Ranking antibody variants against YcnE

The target is the putative monooxygenase YcnE from Bacillota: MKTKENLLLNVTYTTKPGKRTEFIKTLTQLGVVEQSKQESGNIRYDYFYPLNSDDQLYLVEIWEDSKALALHTQTEHYKQLQSCKNEYLMHTQIEKFYICTTQ

The starting antibody Fv, with heavy and light chains each numbered sequentially: VH: QITLKESGPTLVKPTQTLTLTCTFSGFSLDTKYVGVSWIRQPPGKALEWLASIKREDRKANNPSLKSRLTVTKDTSKNQVVLTMTNMDPVDTATYYCARIEDSFSDNTLDVVWGQGTLVTVSS VL: DIQMTQSPSSLSTSVGDRVTITCRASQGISDVLAWYQQKPGKAPKLLIYAASKLESGVASRFSGSGSGTDFTFTISSLQPEDVATYFCQQLLIYPWTFGQGTKLEIK

Here is the predicted structure of the unmutated complex.
């Protein structure tokens, strides 16, 4: 049996008031979500709406390992996301976990 | 030792559906770790990735062919199956199944190709 | 899609010569690039992965370098058994894409 440690990121974006929908549209138009899911080292890349907030967006990322995440940060779609953050976001919070997959 | 072998028809008529089976040994589809890809090579031309089955039944298809491709797996038989609809003479190629897995933290790439099977699409 | 442009398309040179083949990616792929050797009627054989790392059992005359968009494959001293077609492949983002190949021959 092979135990493998994956990297889990829980990301909370706090958008500027009224900017959440426009932020999501921009992410989609730039192809950030689709292209992140197409990275060979990506296991999960999904956005979620928090139930009781109009100004937050939750992102769950799972990567094969820390190297897969490092490769993600070097992609064009990651750089495009970074370049637009100041227009839409007030704050980003990231929680990192190593998780194990077993049978 | 990991091995893969393609099987299926070698001659297909235009508009027919191609079904190819990749039978493998040396690893299991019962785990969460599965990486089998289909890649084709027209005679004298570049390799073209068609589709992959990733871990936990995730699939990726070449977007230029996505409406024509279906990839499935059968864990009890150690098989991955490619179905490609509406075949055309331009689809004549050698079709390979391969295990191509990047172990990022181990700095390794696991690469095992099947022998390939030539599929000719002709009237 | 990430286009891989390989150069030259063919090359004829002498045993013992240094061979250089290049690949260019249409966008950055970091070092997530492999080099393959393919002989007629055979499946590709992996030589180099992660742009510069030699696969186990592959002769040390083969090497690779590069990162980002520009990559180079080198045979330091060509041997008769090296007659083949050589391809690069990017493995960072689906669809995985290959260079068109370089056919290497000996004079």

All structures and outcomes here are computed predictions, not laboratory measurements.

Q: Heavy-chain Arg58 rests against target Ile43 and hydrogen-bonds to its backbone. Is the Arg58→Tyr variant predicted to hold the target as well as the starting design?

A: No, less well, and it settles into no reliable binding position. Tyrosine probably cannot reproduce arginine's flexible reach to that backbone.

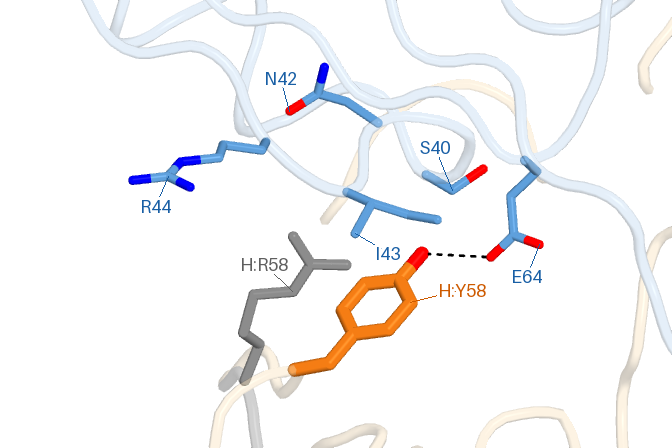
Heavy-chain Arg58→Tyr, with the old side chain gray, the new one orange, and target residues including Asn42, Ile43 and Glu64 blue. The close-ups each come from a single predicted structure, whose polar contacts are dashed; only those that persist from model to model count as bonds in the text.

Q: Heavy-chain Lys54 just grazes target Ser40. Does Lys54→Asn make a weaker predicted binder?

A: Yes, a weaker one, whose placement is uncertain. Lysine's length or positive charge may matter more than its faint contact suggests.

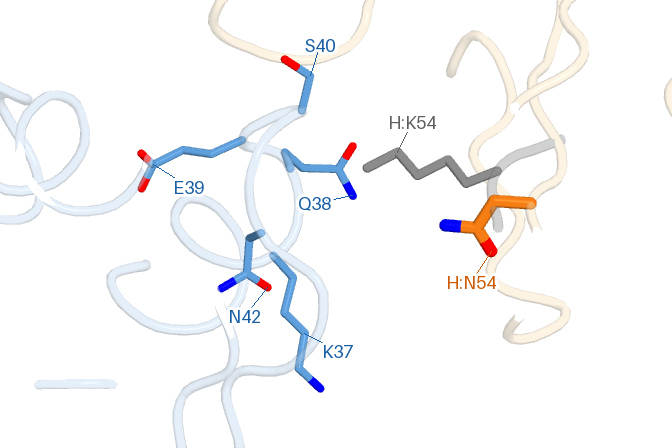
Heavy-chain Lys54→Asn beside target Glu39, Ser40 and Asn42.

Q: Light-chain Ile93 sits against target Gln38. What should we expect Ile93→Tyr to do to binding strength, if anything?

A: Probably nothing, so isoleucine stays. The tyrosine leans on target Glu39 instead, while light-chain Ser30 loses its hydrogen bond to target Gln74. Gains and losses may cancel.

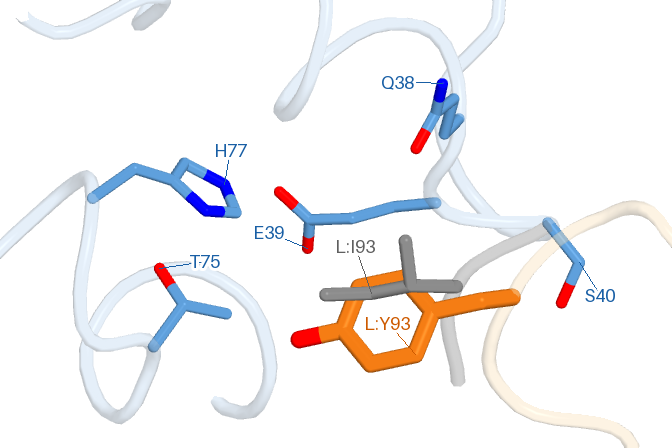
Light-chain Ile93→Tyr with target Gln38, Glu39 and Thr75.

Q: Heavy-chain Arg55, in CDR-H2, has no stable contact with the target. Which way does predicted affinity move with Arg55→Glu?

A: Downward, and no convincing complex emerges. The new negative charge may be repelled by nearby target Glu64.

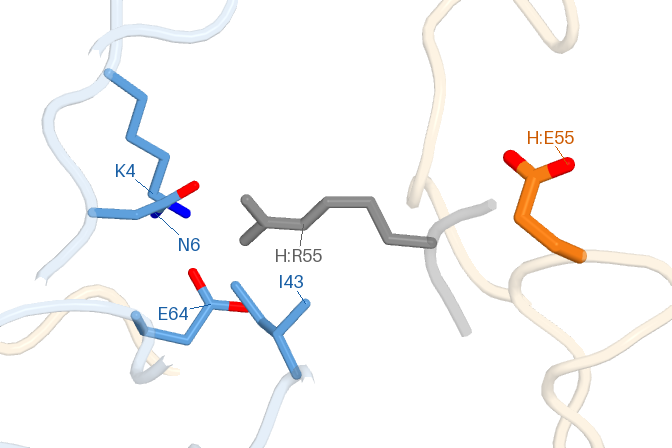
Heavy-chain Arg55→Glu, overlaid on the starting pose, with target Lys4, Ile43 and Glu64.

Q: Light-chain Tyr94 lies against target Ser40 and shares a backbone hydrogen bond with target Gln38. Does Tyr94→His hold on as well in the model?

A: Yes, just as well, and the mutation is not kept. Histidine preserves the backbone bond, packs against Gln38 and bonds to its backbone through the ring. Light-chain Ile93 gains contact with target Glu39, but light-chain Ser30 lets go of target Gln74. The backbone pairing, available to either residue, may be what counts.

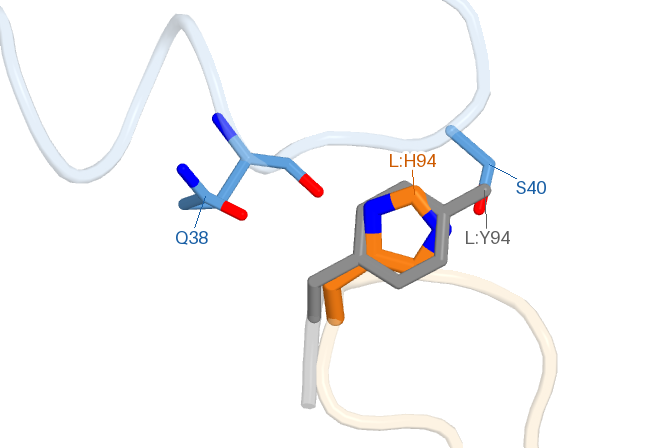
Light-chain Tyr94→His beside target Gln38 and Ser40.

Q: Back at heavy-chain Arg55, which lacks a steady partner, does Arg55→Tyr weaken predicted binding?

A: It comes out equivalent, so arginine remains. Tyrosine only brushes target Gln103. Losing the positive charge seems tolerable, which suggests glutamate's problem is its negative charge.

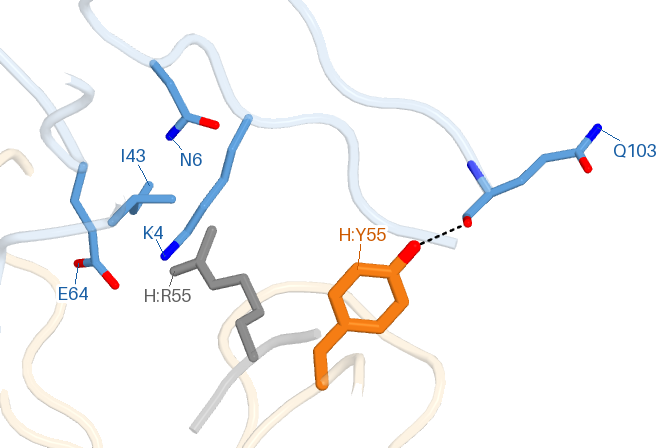
Heavy-chain Arg55→Tyr with target Ile43, Glu64 and Gln103.

Q: Light-chain Ser30, in CDR-L1, hydrogen-bonds to target Gln74. What is Ser30→Asp expected to do to binding?

A: Probably weaken it. The antibody can no longer be placed with confidence. A charged carboxylate may be a poor substitute for a hydroxyl that can donate a hydrogen bond.

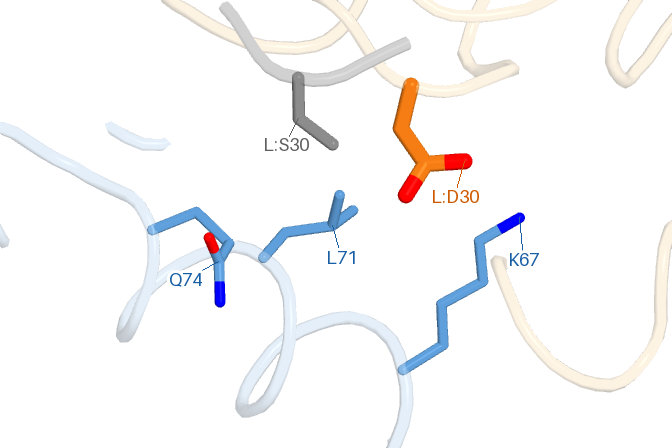
Light-chain Ser30→Asp facing target Lys67, Leu71 and Gln74.

Q: Where does predicted affinity go when the same partner of target Gln74 takes the mutation light-chain Ser30→Tyr?

A: Downward, again without a dependable pose. Tyrosine has a hydroxyl, but at the end of a bulky ring. Together, these trials suggest a preference for something small and neutral.

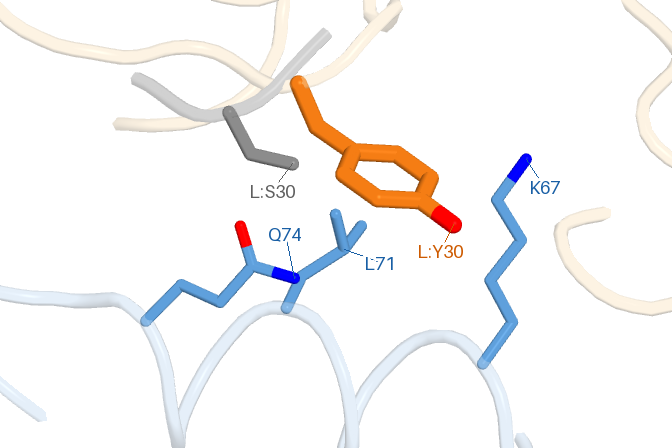
Light-chain Ser30→Tyr facing target Lys67, Leu71 and Gln74.

Q: Heavy-chain Tyr33, in CDR-H1, makes glancing contact with target Lys4. Is the modelled hold as good with Tyr33→Gln?

A: Yes, about as good, and tyrosine stays. Glutamine finds no lasting contact, so the ring apparently contributes little in this design.

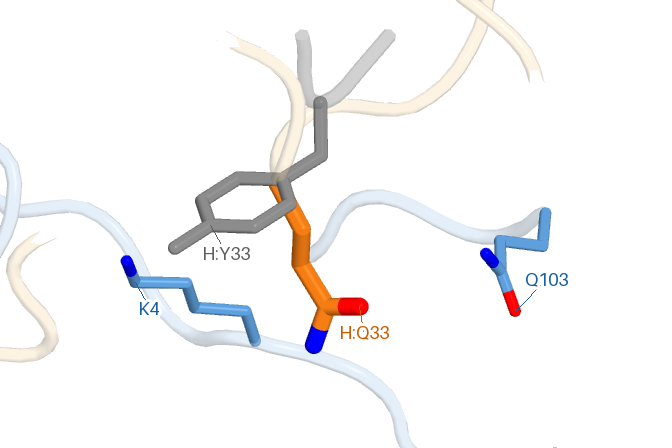
Heavy-chain Tyr33→Gln near target Lys4 and Gln103.

Q: Heavy-chain Asn107, in CDR-H3, hydrogen-bonds to target Lys67. Would Asn107→Tyr give a weaker predicted binder?

A: Not weaker, just equivalent, leaving the start as the best design so far. Tyrosine also bonds to Lys67 and lies against it, but the added packing seems to buy little.

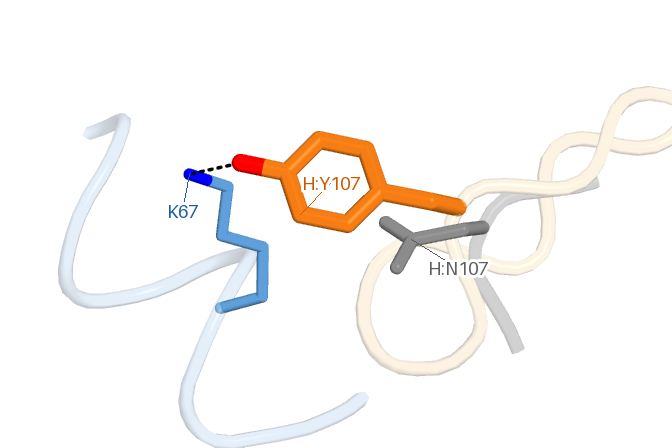
Heavy-chain Asn107→Tyr beside target Lys67.

Q: Heavy-chain Ala60, in CDR-H2, makes no consistent target contact. What effect on binding should we expect from Ala60→Phe?

A: Probably a strengthening, and this becomes the best design so far. The ring just reaches target Lys37 and Gln38. It may cover a patch of helix that alanine cannot, although such light contact is a thin explanation.

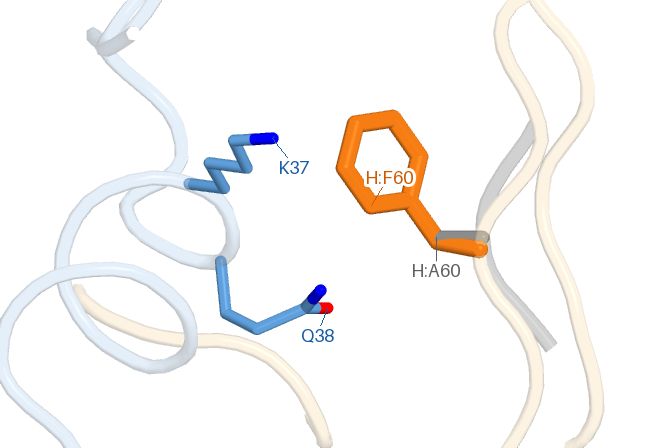
Heavy-chain Ala60→Phe near target Lys37 and Gln38.

Q: With heavy-chain Phe60 carried forward, heavy-chain Phe104 in CDR-H3 nestles against target Ser40, Gly41 and Leu71. Is Phe104→Ser predicted to hold on as well?

A: Yes, just as well, though it is not adopted. Serine hydrogen-bonds to target Asp65 and contacts target Lys67. Heavy-chain Tyr33 gains a bond to target Asn6, while heavy-chain Ser105 stops packing against Asp65. Polar contacts may compensate for the missing ring.

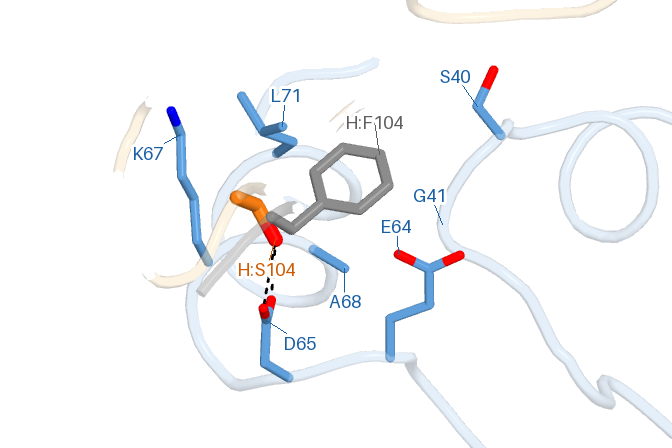
Heavy-chain Phe104→Ser among target Ser40, Asp65, Lys67 and Leu71.

Q: Does replacing that same ring through heavy-chain Phe104→Ile weaken modelled binding?

A: Yes, so phenylalanine stays. Isoleucine touches target Ser40, Gly41, Lys67 and Ala68, its backbone bonds to target Glu64, and heavy-chain Ser105 gains a bond to target Lys4. These contacts do not readily explain the drop. Perhaps it matters that isoleucine offers neither phenylalanine's reach to target Leu71 nor serine's bond to target Asp65.

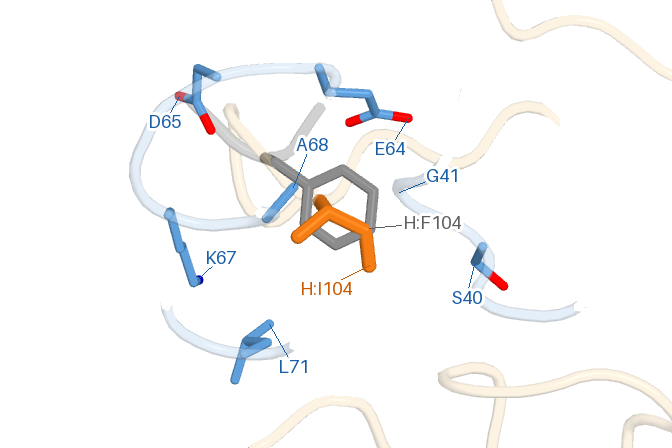
Heavy-chain Phe104→Ile among target Gly41, Glu64, Ala68 and Leu71.

Q: Heavy-chain Asp102, also in CDR-H3, has no regular partner on the target. Which direction does computed affinity take with Asp102→Leu?

A: Upward, by a large margin, making this the best design so far. Leucine itself only skims target Ser40. However, heavy-chain Lys32 now hydrogen-bonds to the backbones of target Lys4 and Glu64, and heavy-chain Tyr33 presses against Glu64. Removing a negative charge near a rather acidic surface may let CDR-H1 settle closer.

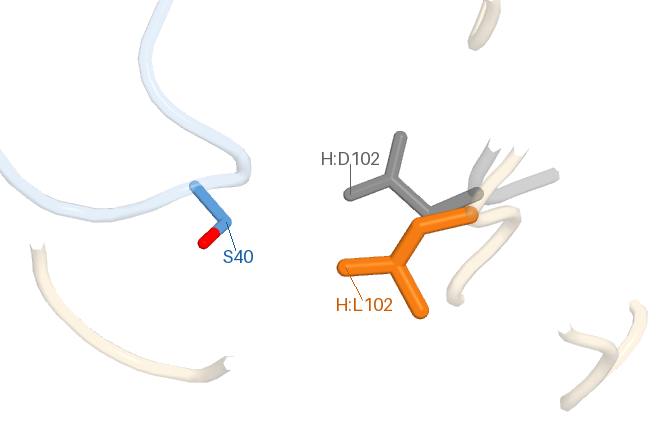
Heavy-chain Asp102→Leu near target Ser40.

Q: Next to the retained Leu102, heavy-chain Glu101 makes no stable target contact. Does Glu101→Tyr keep the predicted hold as firm?

A: Yes, and even firmer, so it is carried forward. Tyrosine has no steady contact either, but heavy-chain Lys32 adds a bond to the backbone of target Glu5. The benefit is presumably indirect, through loop shape or further loss of negative charge.

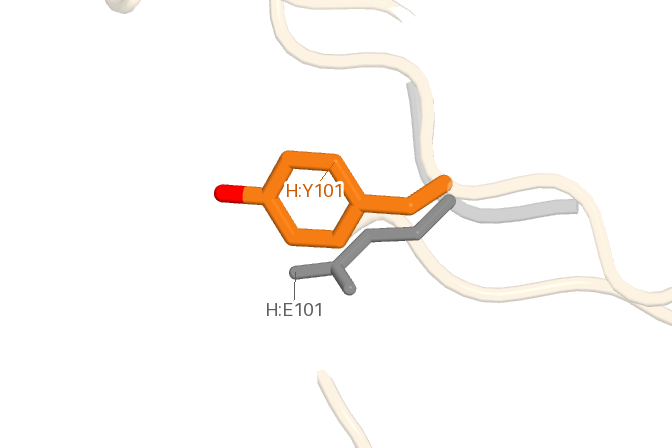
Heavy-chain Glu101→Tyr, with no target residue close enough to draw.

Q: In this updated design, light-chain Ile93 still rests on target Gln38. Does Ile93→Tyr make a weaker predicted binder here?

A: Yes, and isoleucine stays. Tyrosine meets target Glu39 and Thr75, and light-chain Tyr94 gains contact with target Ser40. But heavy-chain Lys54 loses its bond to the Ser40 backbone, and light-chain Val32 and Leu92 come away from target Leu71. The same mutation is neutral in the starting design, so this interface may have less room to accommodate the ring.

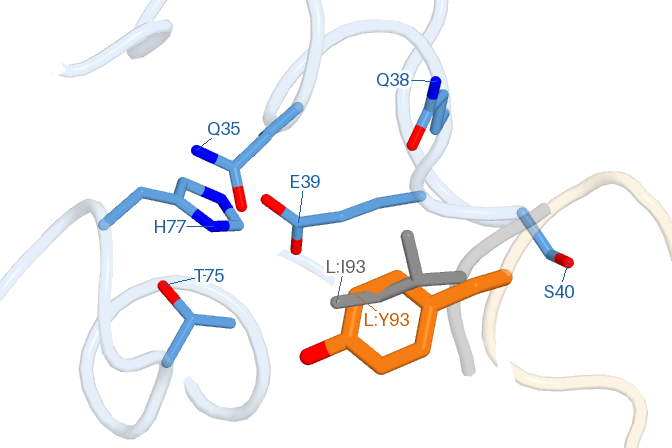
Light-chain Ile93→Tyr with target Gln38, Glu39, Ser40 and Thr75.

The best design overall combines heavy-chain Ala60→Phe, Glu101→Tyr and Asp102→Leu. It ranks far above the start, and its interface is confidently predicted.

Its sequence is: VH: QITLKESGPTLVKPTQTLTLTCTFSGFSLDTKYVGVSWIRQPPGKALEWLASIKREDRKFNNPSLKSRLTVTKDTSKNQVVLTMTNMDPVDTATYYCARIYLSFSDNTLDVVWGQGTLVTVSS VL: DIQMTQSPSSLSTSVGDRVTITCRASQGISDVLAWYQQKPGKAPKLLIYAASKLESGVASRFSGSGSGTDFTFTISSLQPEDVATYFCQQLLIYPWTFGQGTKLEIK

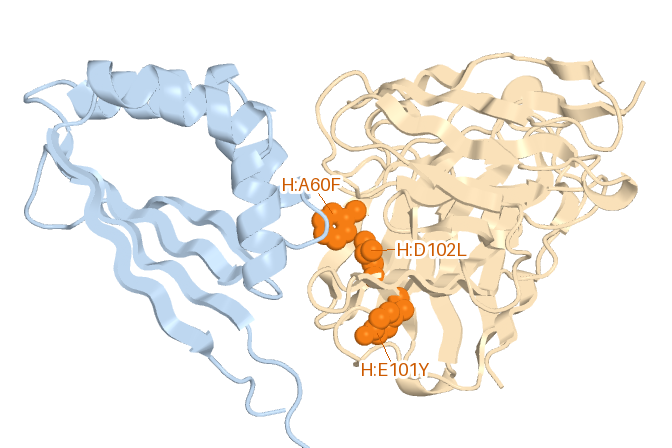
The final complex, with the target pale blue, the binder pale orange and side chains that differ from the start as orange spheres.

What does YcnE want from a binder? The predictions favor hydrogen bonds around target Ser40, supplied by the backbones of light-chain Leu91 and Leu92 and by light-chain Trp96 and heavy-chain Lys54. Target Gln38 takes packing from light-chain Ile93 and a backbone bond from light-chain position 94, where tyrosine or histidine serves. Target Leu71 is covered by hydrophobic light-chain Val32 and Leu92 and heavy-chain Phe104, although serine can stand in for that ring in an earlier design. Target Gln74 pairs with the small hydroxyl side chain of light-chain Ser30.

Long, basic heavy-chain side chains also carry the modelled interface. Arg58 bonds to the backbone of target Asn42 and forms a salt bridge with target Glu64, while Lys32 links target Lys4, Glu5, Asn6 and Glu64. Heavy-chain Tyr33 and Ser105 offer hydroxyls to target Asp65, and heavy-chain Asp106 pairs with target Lys4. Away from the main contacts, the predictions favor phenylalanine at heavy-chain position 60 and bulky, uncharged residues in place of the acids at 101 and 102.

They disfavor shortening heavy-chain Lys54 to asparagine, trading heavy-chain Arg58 for tyrosine, glutamate at heavy-chain 55, isoleucine at heavy-chain 104, aspartate or tyrosine at light-chain 30 and, in the final background, tyrosine at light-chain 93.